The target is the ribonuclease P protein component from the Parcubacteria group: MISKNRRIPRELFKPLLESRKYFNSAHFSLRIAKAETPRLTISVSKKVSKKAVVRNKIRRRVYSAVHNLMPELSDNLFLLIAKAGSENIKGQDLKDELVELLKKV

The starting design is a 90-residue helical minibinder: HIILNQLNFMRVNVLTAAVLYDDVADGLPDPNAPAVLEIKSLLDKLEKQAADMKKVVDAGSTDLKKSQKMFDASMADWEKVRDIFLPLNQ

Predicted complex (target, then binder):
Amino acid sequence: MISKNRRIPRELFKPLLESRKYFNSAHFSLRIAKAETPRLTISVSKKVSKKAVVRNKIRRRVYSAVHNLMPELSDNLFLLIAKAGSENIKGQDLKDELVELLKKV
Amino acid sequence: HIILNQLNFMRVNVLTAAVLYDDVADGLPDPNAPAVLEIKSLLDKLEKQAADMKKVVDAGSTDLKKSQKMFDASMADWEKVRDIFLPLNQ
Repeated sequence: MISKNRRIPRELFKPLLESRKYFNSAHFSLRIAKAETPRLTISVSKKVSKKAVVRNKIRRRVYSAVHNLMPELSDNLFLLIAKAGSENIKGQDLKDELVELLKKV
Repeated sequence: HIILNQLNFMRVNVLTAAVLYDDVADGLPDPNAPAVLEIKSLLDKLEKQAADMKKVVDAGSTDLKKSQKMFDASMADWEKVRDIFLPLNQ
């Protein structure tokens, strides 16, 4: 089940904070915590942009890029965290980066 | 380099805490609650430390003592942030 909810479930705060399973790319960090059902959460901190329209644009681009990979996710929370500069990557470059990052899992 | 891996882990911790902070702060009726302000203050400090860690990692620094001191200094602030977030795990 792919989650569109931007909020992170409170019961996953501790597993996320304790997880040592992470992978980095140029514009994103992926942190993985055990969960009962597969979830992907795309988080963009206000540190990346204070403008909600920019943060939402990043989220939409990421969701579109990884949409086809969601059914293959295992029983984990996959927290995808945008880094500074992520507003500047889009299209095939974005898709290639995210596909490579998620295949490390 | 084990210490560079530890610095990168700390940077991921700071990224995680920033998105958890945004989630907690946006969901509260009073974003100025003492625990929220404490997390924000610690996060501001940790984010400065993480920027310095990024420079060390990007340079591939061989100064082990400086890097270890940098990690140790951030760990104390990180543990405070973690301890504030863990009770919110509901």

Binder helix 1 lies across the target's strands, touching Tyr22, Arg31, Ser43 and Ile81, while helix 3 meets a target helix bearing Phe13, Lys14 and Leu17. Acidic residues from binder helices 1 and 2 face the target's Lys46 and Lys47 loop. All structures and effects here are model predictions, with no experimental testing behind them. Each variant edits the incumbent, meaning the best binder so far.

Ala33→Asp with Trp78→Tyr is predicted to bind more tightly and becomes the incumbent. Position 33 is in a loop with no stable target contact. On helix 3, Trp78 rests against target Leu17, and tyrosine keeps that contact while adding hydrogen bonds to the Leu17 backbone and target Arg31. These plausibly explain the gain, though neither edit is tested alone.

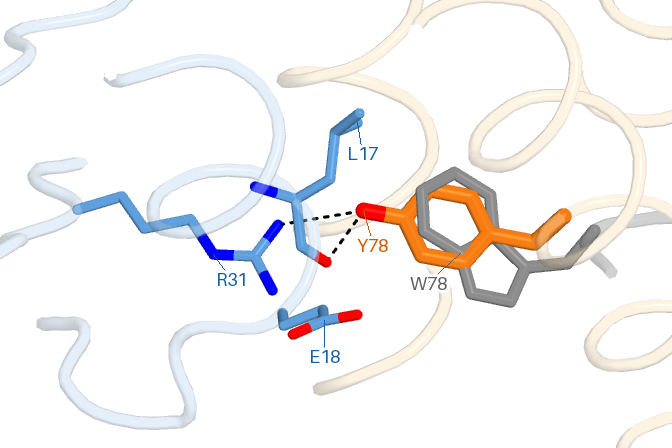
Trp78→Tyr, with the old side chain gray, the new one orange, and target Leu17, Glu18 and Arg31 blue. Throughout, dashed lines are the polar contacts of just the one model drawn; the text goes by what most predictions agree on, which may be fewer bonds.

Asn13→Gly, Leu15→Tyr and Leu20→Lys together are computed to be strongly unfavorable. No reliable pose emerges, so only the old contacts offer clues. Glycine cannot reproduce Asn13's side-chain hydrogen bond to target Arg31 and may loosen helix 1. Lysine puts a charge where Leu20 meets the target's hydrophobic Ile8, Phe13 and Leu17.

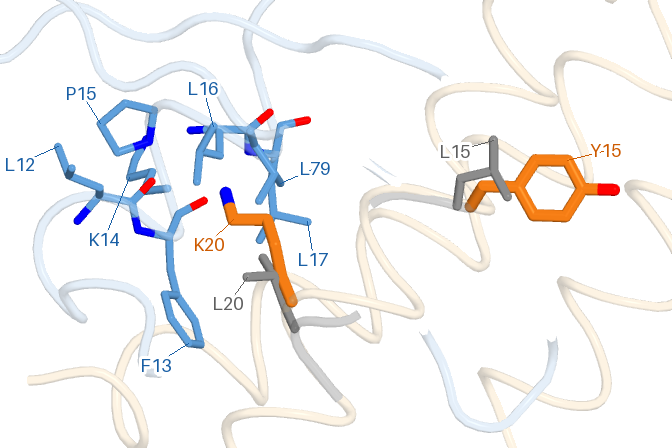
Leu15→Tyr and Leu20→Lys overlaid on the earlier pose, with target residues including Phe13, Leu17 and Leu79.

The variant carrying Phe9→Ile, Arg82→Pro and Leu86→Ile is predicted to bind more weakly. Phe9 touches target Arg20 and Tyr22, but isoleucine reaches only Tyr22. Proline gives up Arg82's salt bridge to target Glu18 and may distort helix 3, while Ile86 still touches target Lys14.

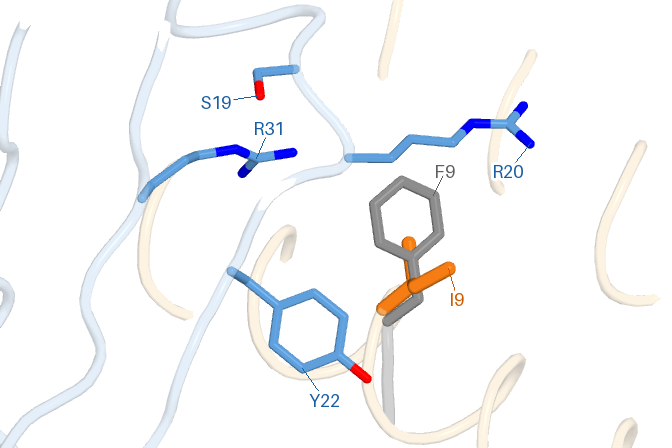
Phe9→Ile beside target Ser19, Arg20, Tyr22 and Arg31.

Pairing Asp26→Thr with Arg82→Tyr is computed to be unfavorable. Tyr82 lies against target Lys14, Leu17 and Glu18 and hydrogen-bonds to the glutamate. However, the salt bridges from Asp26 to target Lys46 and from Arg82 to Glu18 both disappear, which may outweigh the added packing.

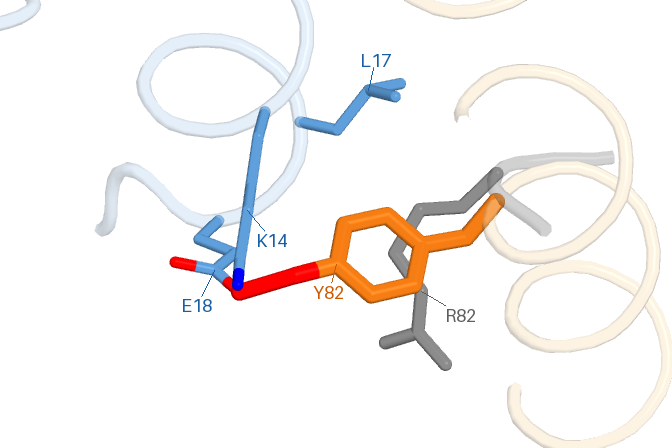
Arg82→Tyr with target Lys14, Leu17 and Glu18.

With Phe9→Ala and Leu86→Asn, the design is predicted to bind much more weakly. Alanine stays in contact with target Tyr22 but loses Arg20, and asparagine only grazes target Lys14, where leucine had packed. The likely cost is lost nonpolar coverage on two helices at once.

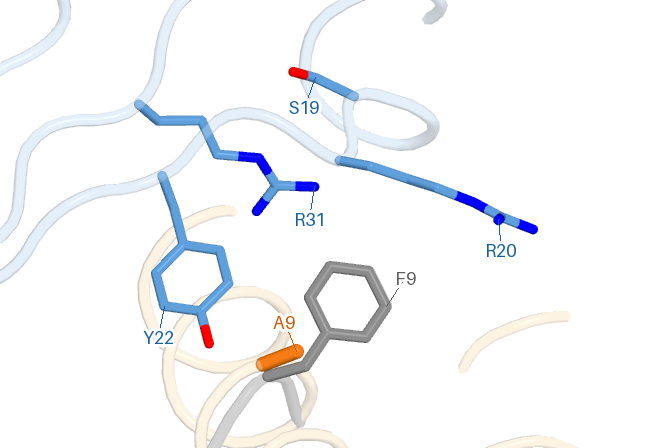
Phe9→Ala near target Ser19, Arg20, Tyr22 and Arg31.

Phe85→Trp plus Leu86→Lys is computed to be unfavorable. Tryptophan covers target Phe13 and Leu17 as phenylalanine does. Lys86 loses the contact with target Lys14 and brings a like charge into its neighborhood, making it the likelier cause.

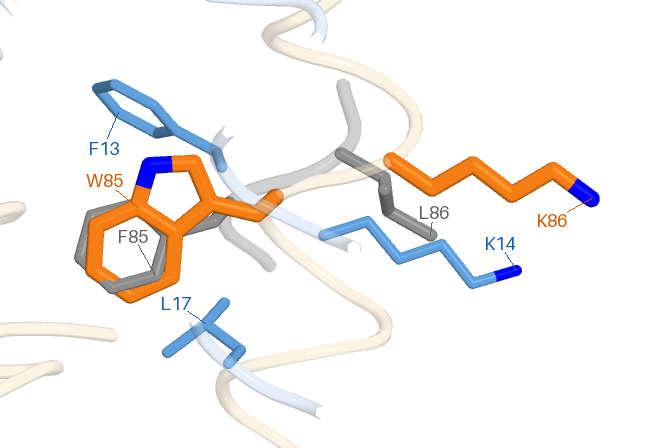
Phe85→Trp and Leu86→Lys with target Phe13, Lys14 and Leu17.

Gly27→Glu plus Leu28→Asn is computed to be favorable, and both edits are carried forward. They sit where helix 1 runs into a loop. Gly27 only brushes target Arg7, and neither new residue holds a target contact. Elsewhere, binder Asn8 gains target Tyr22 while binder Leu15 loses target Ile81, but these shifts do not clearly explain the improvement.

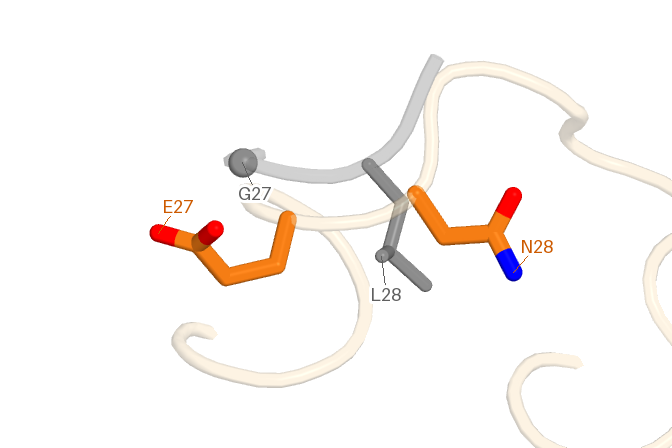
Gly27→Glu and Leu28→Asn, with the old binder overlaid on the new pose and no target residue close enough to draw.

Asp23→Gln with Met75→Ile leaves predicted binding about the same, so the incumbent stays. Position 23 trades a salt bridge with target Arg10 for packing against target Arg7 and Ile8 and a hydrogen bond to the Ile8 backbone, apparently an even exchange. Either residue at 75 only skims target Arg20.

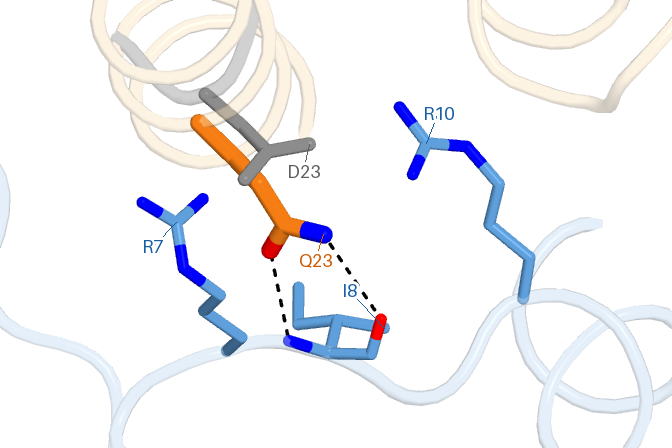
Asp23→Gln beside target Arg7, Ile8 and Arg10.

The combination of Leu15→Tyr and Leu20→Met is predicted to bind more weakly. Tyrosine keeps target Lys83, adds Lys47 and hydrogen-bonds to the target's Ala84 backbone, while methionine retains target Leu17. The contacts do not account for the loss, though leucine may simply fit this part of helix 1 better.

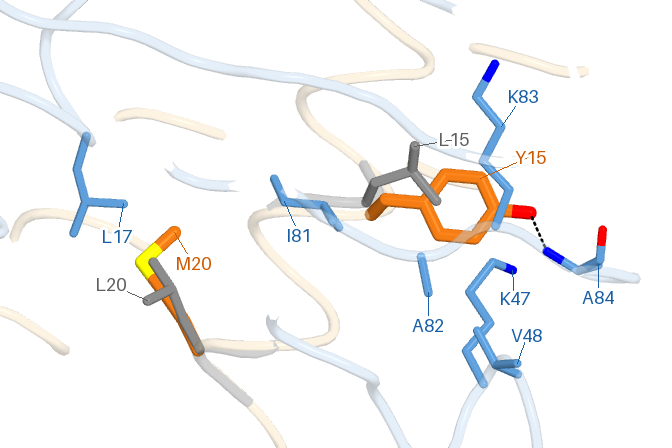
Leu15→Tyr and Leu20→Met with target residues including Leu17, Lys47, Lys83 and Ala84.

Combining Val12→Ala and Glu47→Thr is computed to be unfavorable. Alanine still touches target Tyr22 but offers less surface, and binder Asn8 loses its contact with that ring. On helix 2, threonine replaces a salt bridge to target Lys47 with a hydrogen bond. Either change could be responsible.

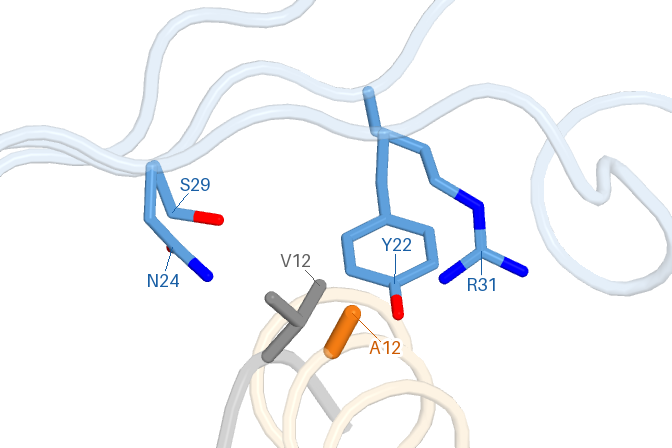
Val12→Ala among target Tyr22, Asn24, Ser29 and Arg31.

A variant with Leu20→Phe and Phe85→Met is predicted to bind more weakly. In the incumbent both positions touch target Leu17. Methionine keeps that contact, and Phe20 extends to target Ile8, Phe13, Leu16 and Leu79 as well. Broader contact need not mean a better fit: the ring may crowd this patch, or the aromatic at 85 may be missed.

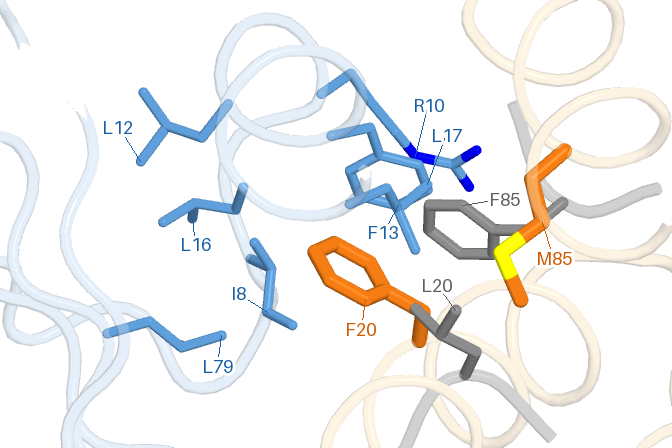
Leu20→Phe and Phe85→Met with target residues including Ile8, Phe13, Leu16, Leu17 and Leu79.

Asn5→Thr and Ala18→Tyr are together computed to be neutral and are not kept. Position 5 stays at the fringe of target Tyr22. Tyr18 leans on target Lys47, which alanine scarcely reaches, but contact with a flexible loop lysine may be worth little.

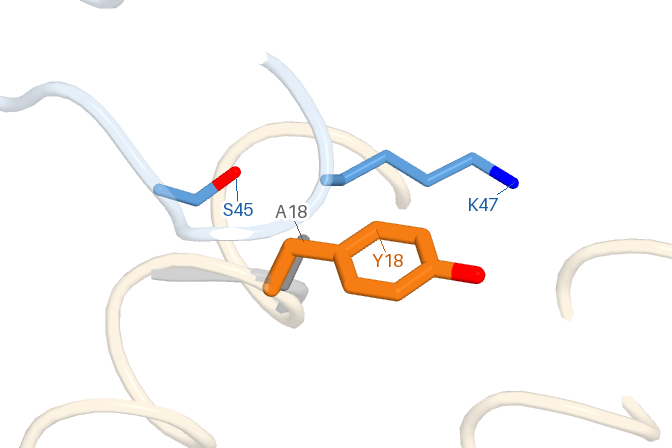
Ala18→Tyr beside target Ser45 and Lys47.

With Arg11→Gln, Phe85→Trp and Pro87→Leu, the design is predicted to bind more tightly and takes over as incumbent. Phe85 had been touching only target Leu17, whereas the larger indole spans Phe13 too, and binder Asn89 gains a hydrogen bond to target Arg10. Positions 11 and 87 have no lasting target contact, although removing a positive charge near a basic target and a proline from helix 3 could both help. Tryptophan also appeared in the unfavorable Lys86 variant, so any benefit seems to depend on its surroundings.

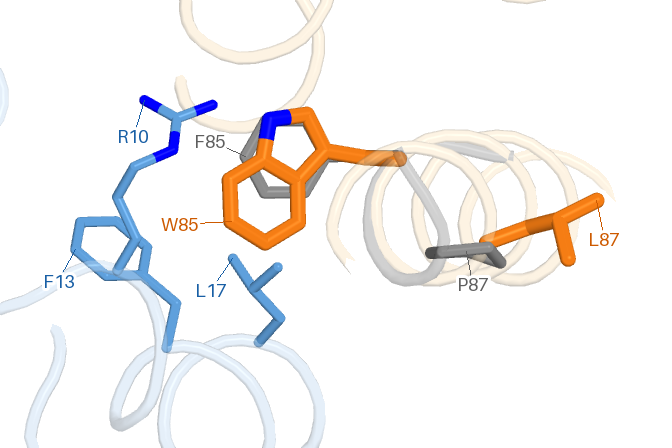
Phe85→Trp and Pro87→Leu with target Arg10, Phe13 and Leu17.

Ile39→Met, Asp77→Asn and Val81→Thr leave computed binding essentially unchanged and are dropped. These positions on helices 2 and 3 make no persistent target contact before or after, which fits the result.

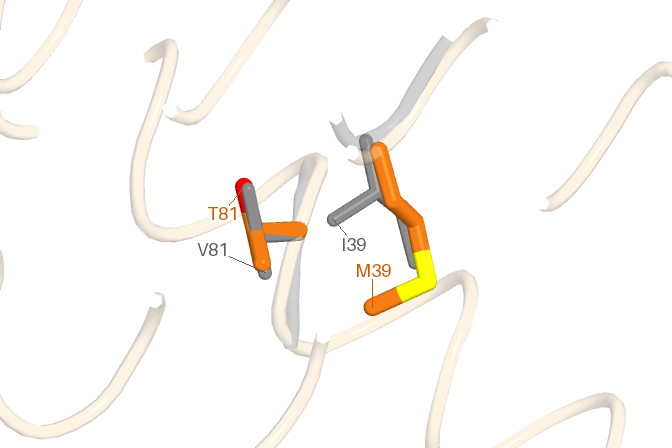
Ile39→Met and Val81→Thr, with no target residue near enough to show.

The set Ala18→Gln, Tyr78→Val and Arg82→Trp is predicted to bind about as tightly as the incumbent, which stays. Valine loses Tyr78's hydrogen bonds to target Arg31 and the Leu17 backbone. Trp82 gives up target Glu18 but supplies its own bond to that backbone, and Gln18 reaches target Lys47. Tyr78 thus looks replaceable, perhaps because its neighbor compensates.

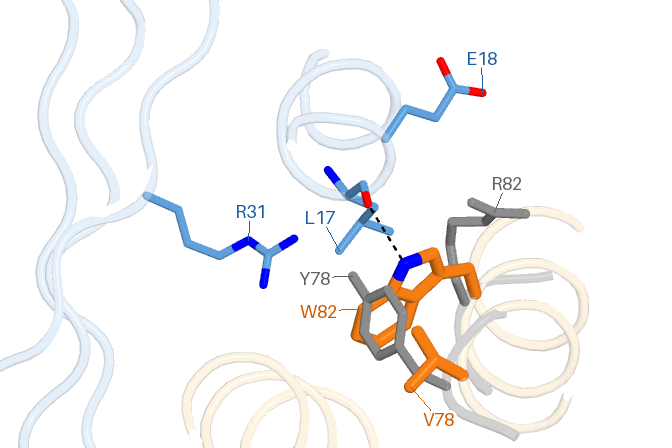
Arg82→Trp and Tyr78→Val with target Leu17, Glu18 and Arg31.

Introducing Asn8→Gln, Asp44→Lys and Asp77→Asn is computed to be neutral, and none is retained. Glutamine touches target Tyr22 as asparagine does. Asp44 pairs with target Lys47 in the starting design but no longer does in the incumbent, which may be why reversing its charge is tolerated. Position 77 remains out of contact.

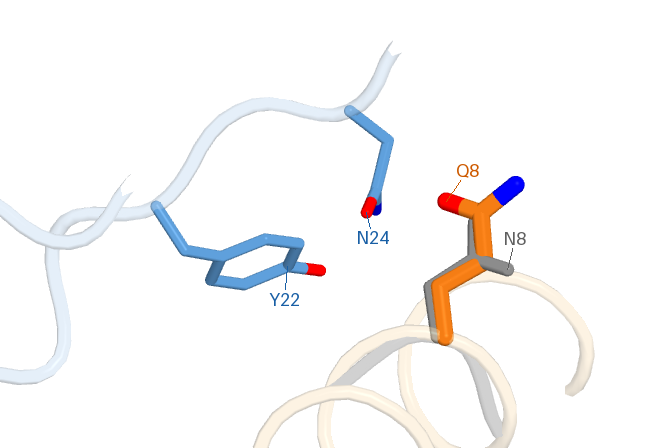
Asn8→Gln next to target Tyr22 and Asn24.

Val19→Ile with Phe71→Gln makes little difference to predicted binding, so the incumbent stands. Valine touches target Ser43, and isoleucine adds Val44, Ser45 and Ile81 without evident benefit. Gln71 loses only a glancing contact with target Arg20.

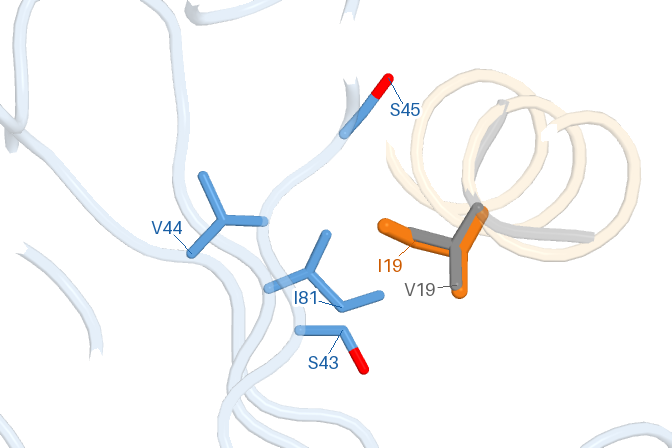
Val19→Ile against target Ser43, Val44, Ser45 and Ile81.

Val12→Arg with Phe71→Gln is predicted to bind much more weakly. Since Gln71 is tolerated in the preceding variant, arginine is the probable cause. It still touches target Tyr22, but binder Asn8 no longer does. A long cationic side chain near target Arg31 and Lys83 could bring both crowding and repulsion.

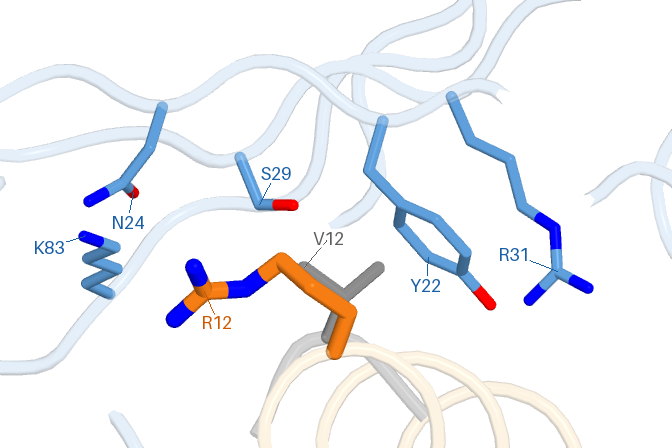
Val12→Arg among target Tyr22, Asn24, Ser29, Arg31 and Lys83.

The best design overall carries Arg11→Gln, Gly27→Glu, Leu28→Asn, Ala33→Asp, Trp78→Tyr, Phe85→Trp and Pro87→Leu. It is predicted to bind much more tightly than the start, with a confidently modelled interface.

Its sequence is: HIILNQLNFMQVNVLTAAVLYDDVADENPDPNDPAVLEIKSLLDKLEKQAADMKKVVDAGSTDLKKSQKMFDASMADYEKVRDIWLLLNQ

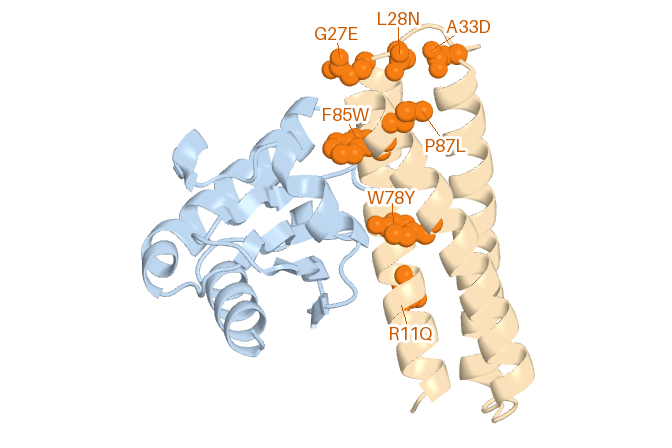
The final complex, with the target pale blue, the binder pale orange and side chains that differ from the start as orange spheres.

For this target, the predictions favor well-fitted nonpolar side chains bordered by acids, although grouped edits leave individual roles uncertain. On binder helix 1, that means Phe9 and a compact Val12 against target Tyr22, with leucines at 15 and 20 meeting target Lys83 and Leu17. On helix 3, it means a large aromatic at 85 over target Phe13 and Leu17, Leu86 against target Lys14, and a hydrogen-bond donor at 78 or 82 for the Leu17 backbone. The best design also keeps Asn13 and Thr16 bonded to target Arg31, and pairs Asp23, Asp26 and Glu47 with target Arg10, Lys46 and Lys47, though glutamine appears acceptable at 23.

The predictions disfavor variants that shrink binder positions 9 or 12, put positive charge at 12, 20 or 86, replace the leucines at 15 or 20, remove the acids at 26 or 47, or introduce glycine or proline into the contacting helices. They do not reliably reward extra contacts from bigger side chains, and they can favor edits outside the contact surface, such as those at the end of helix 1.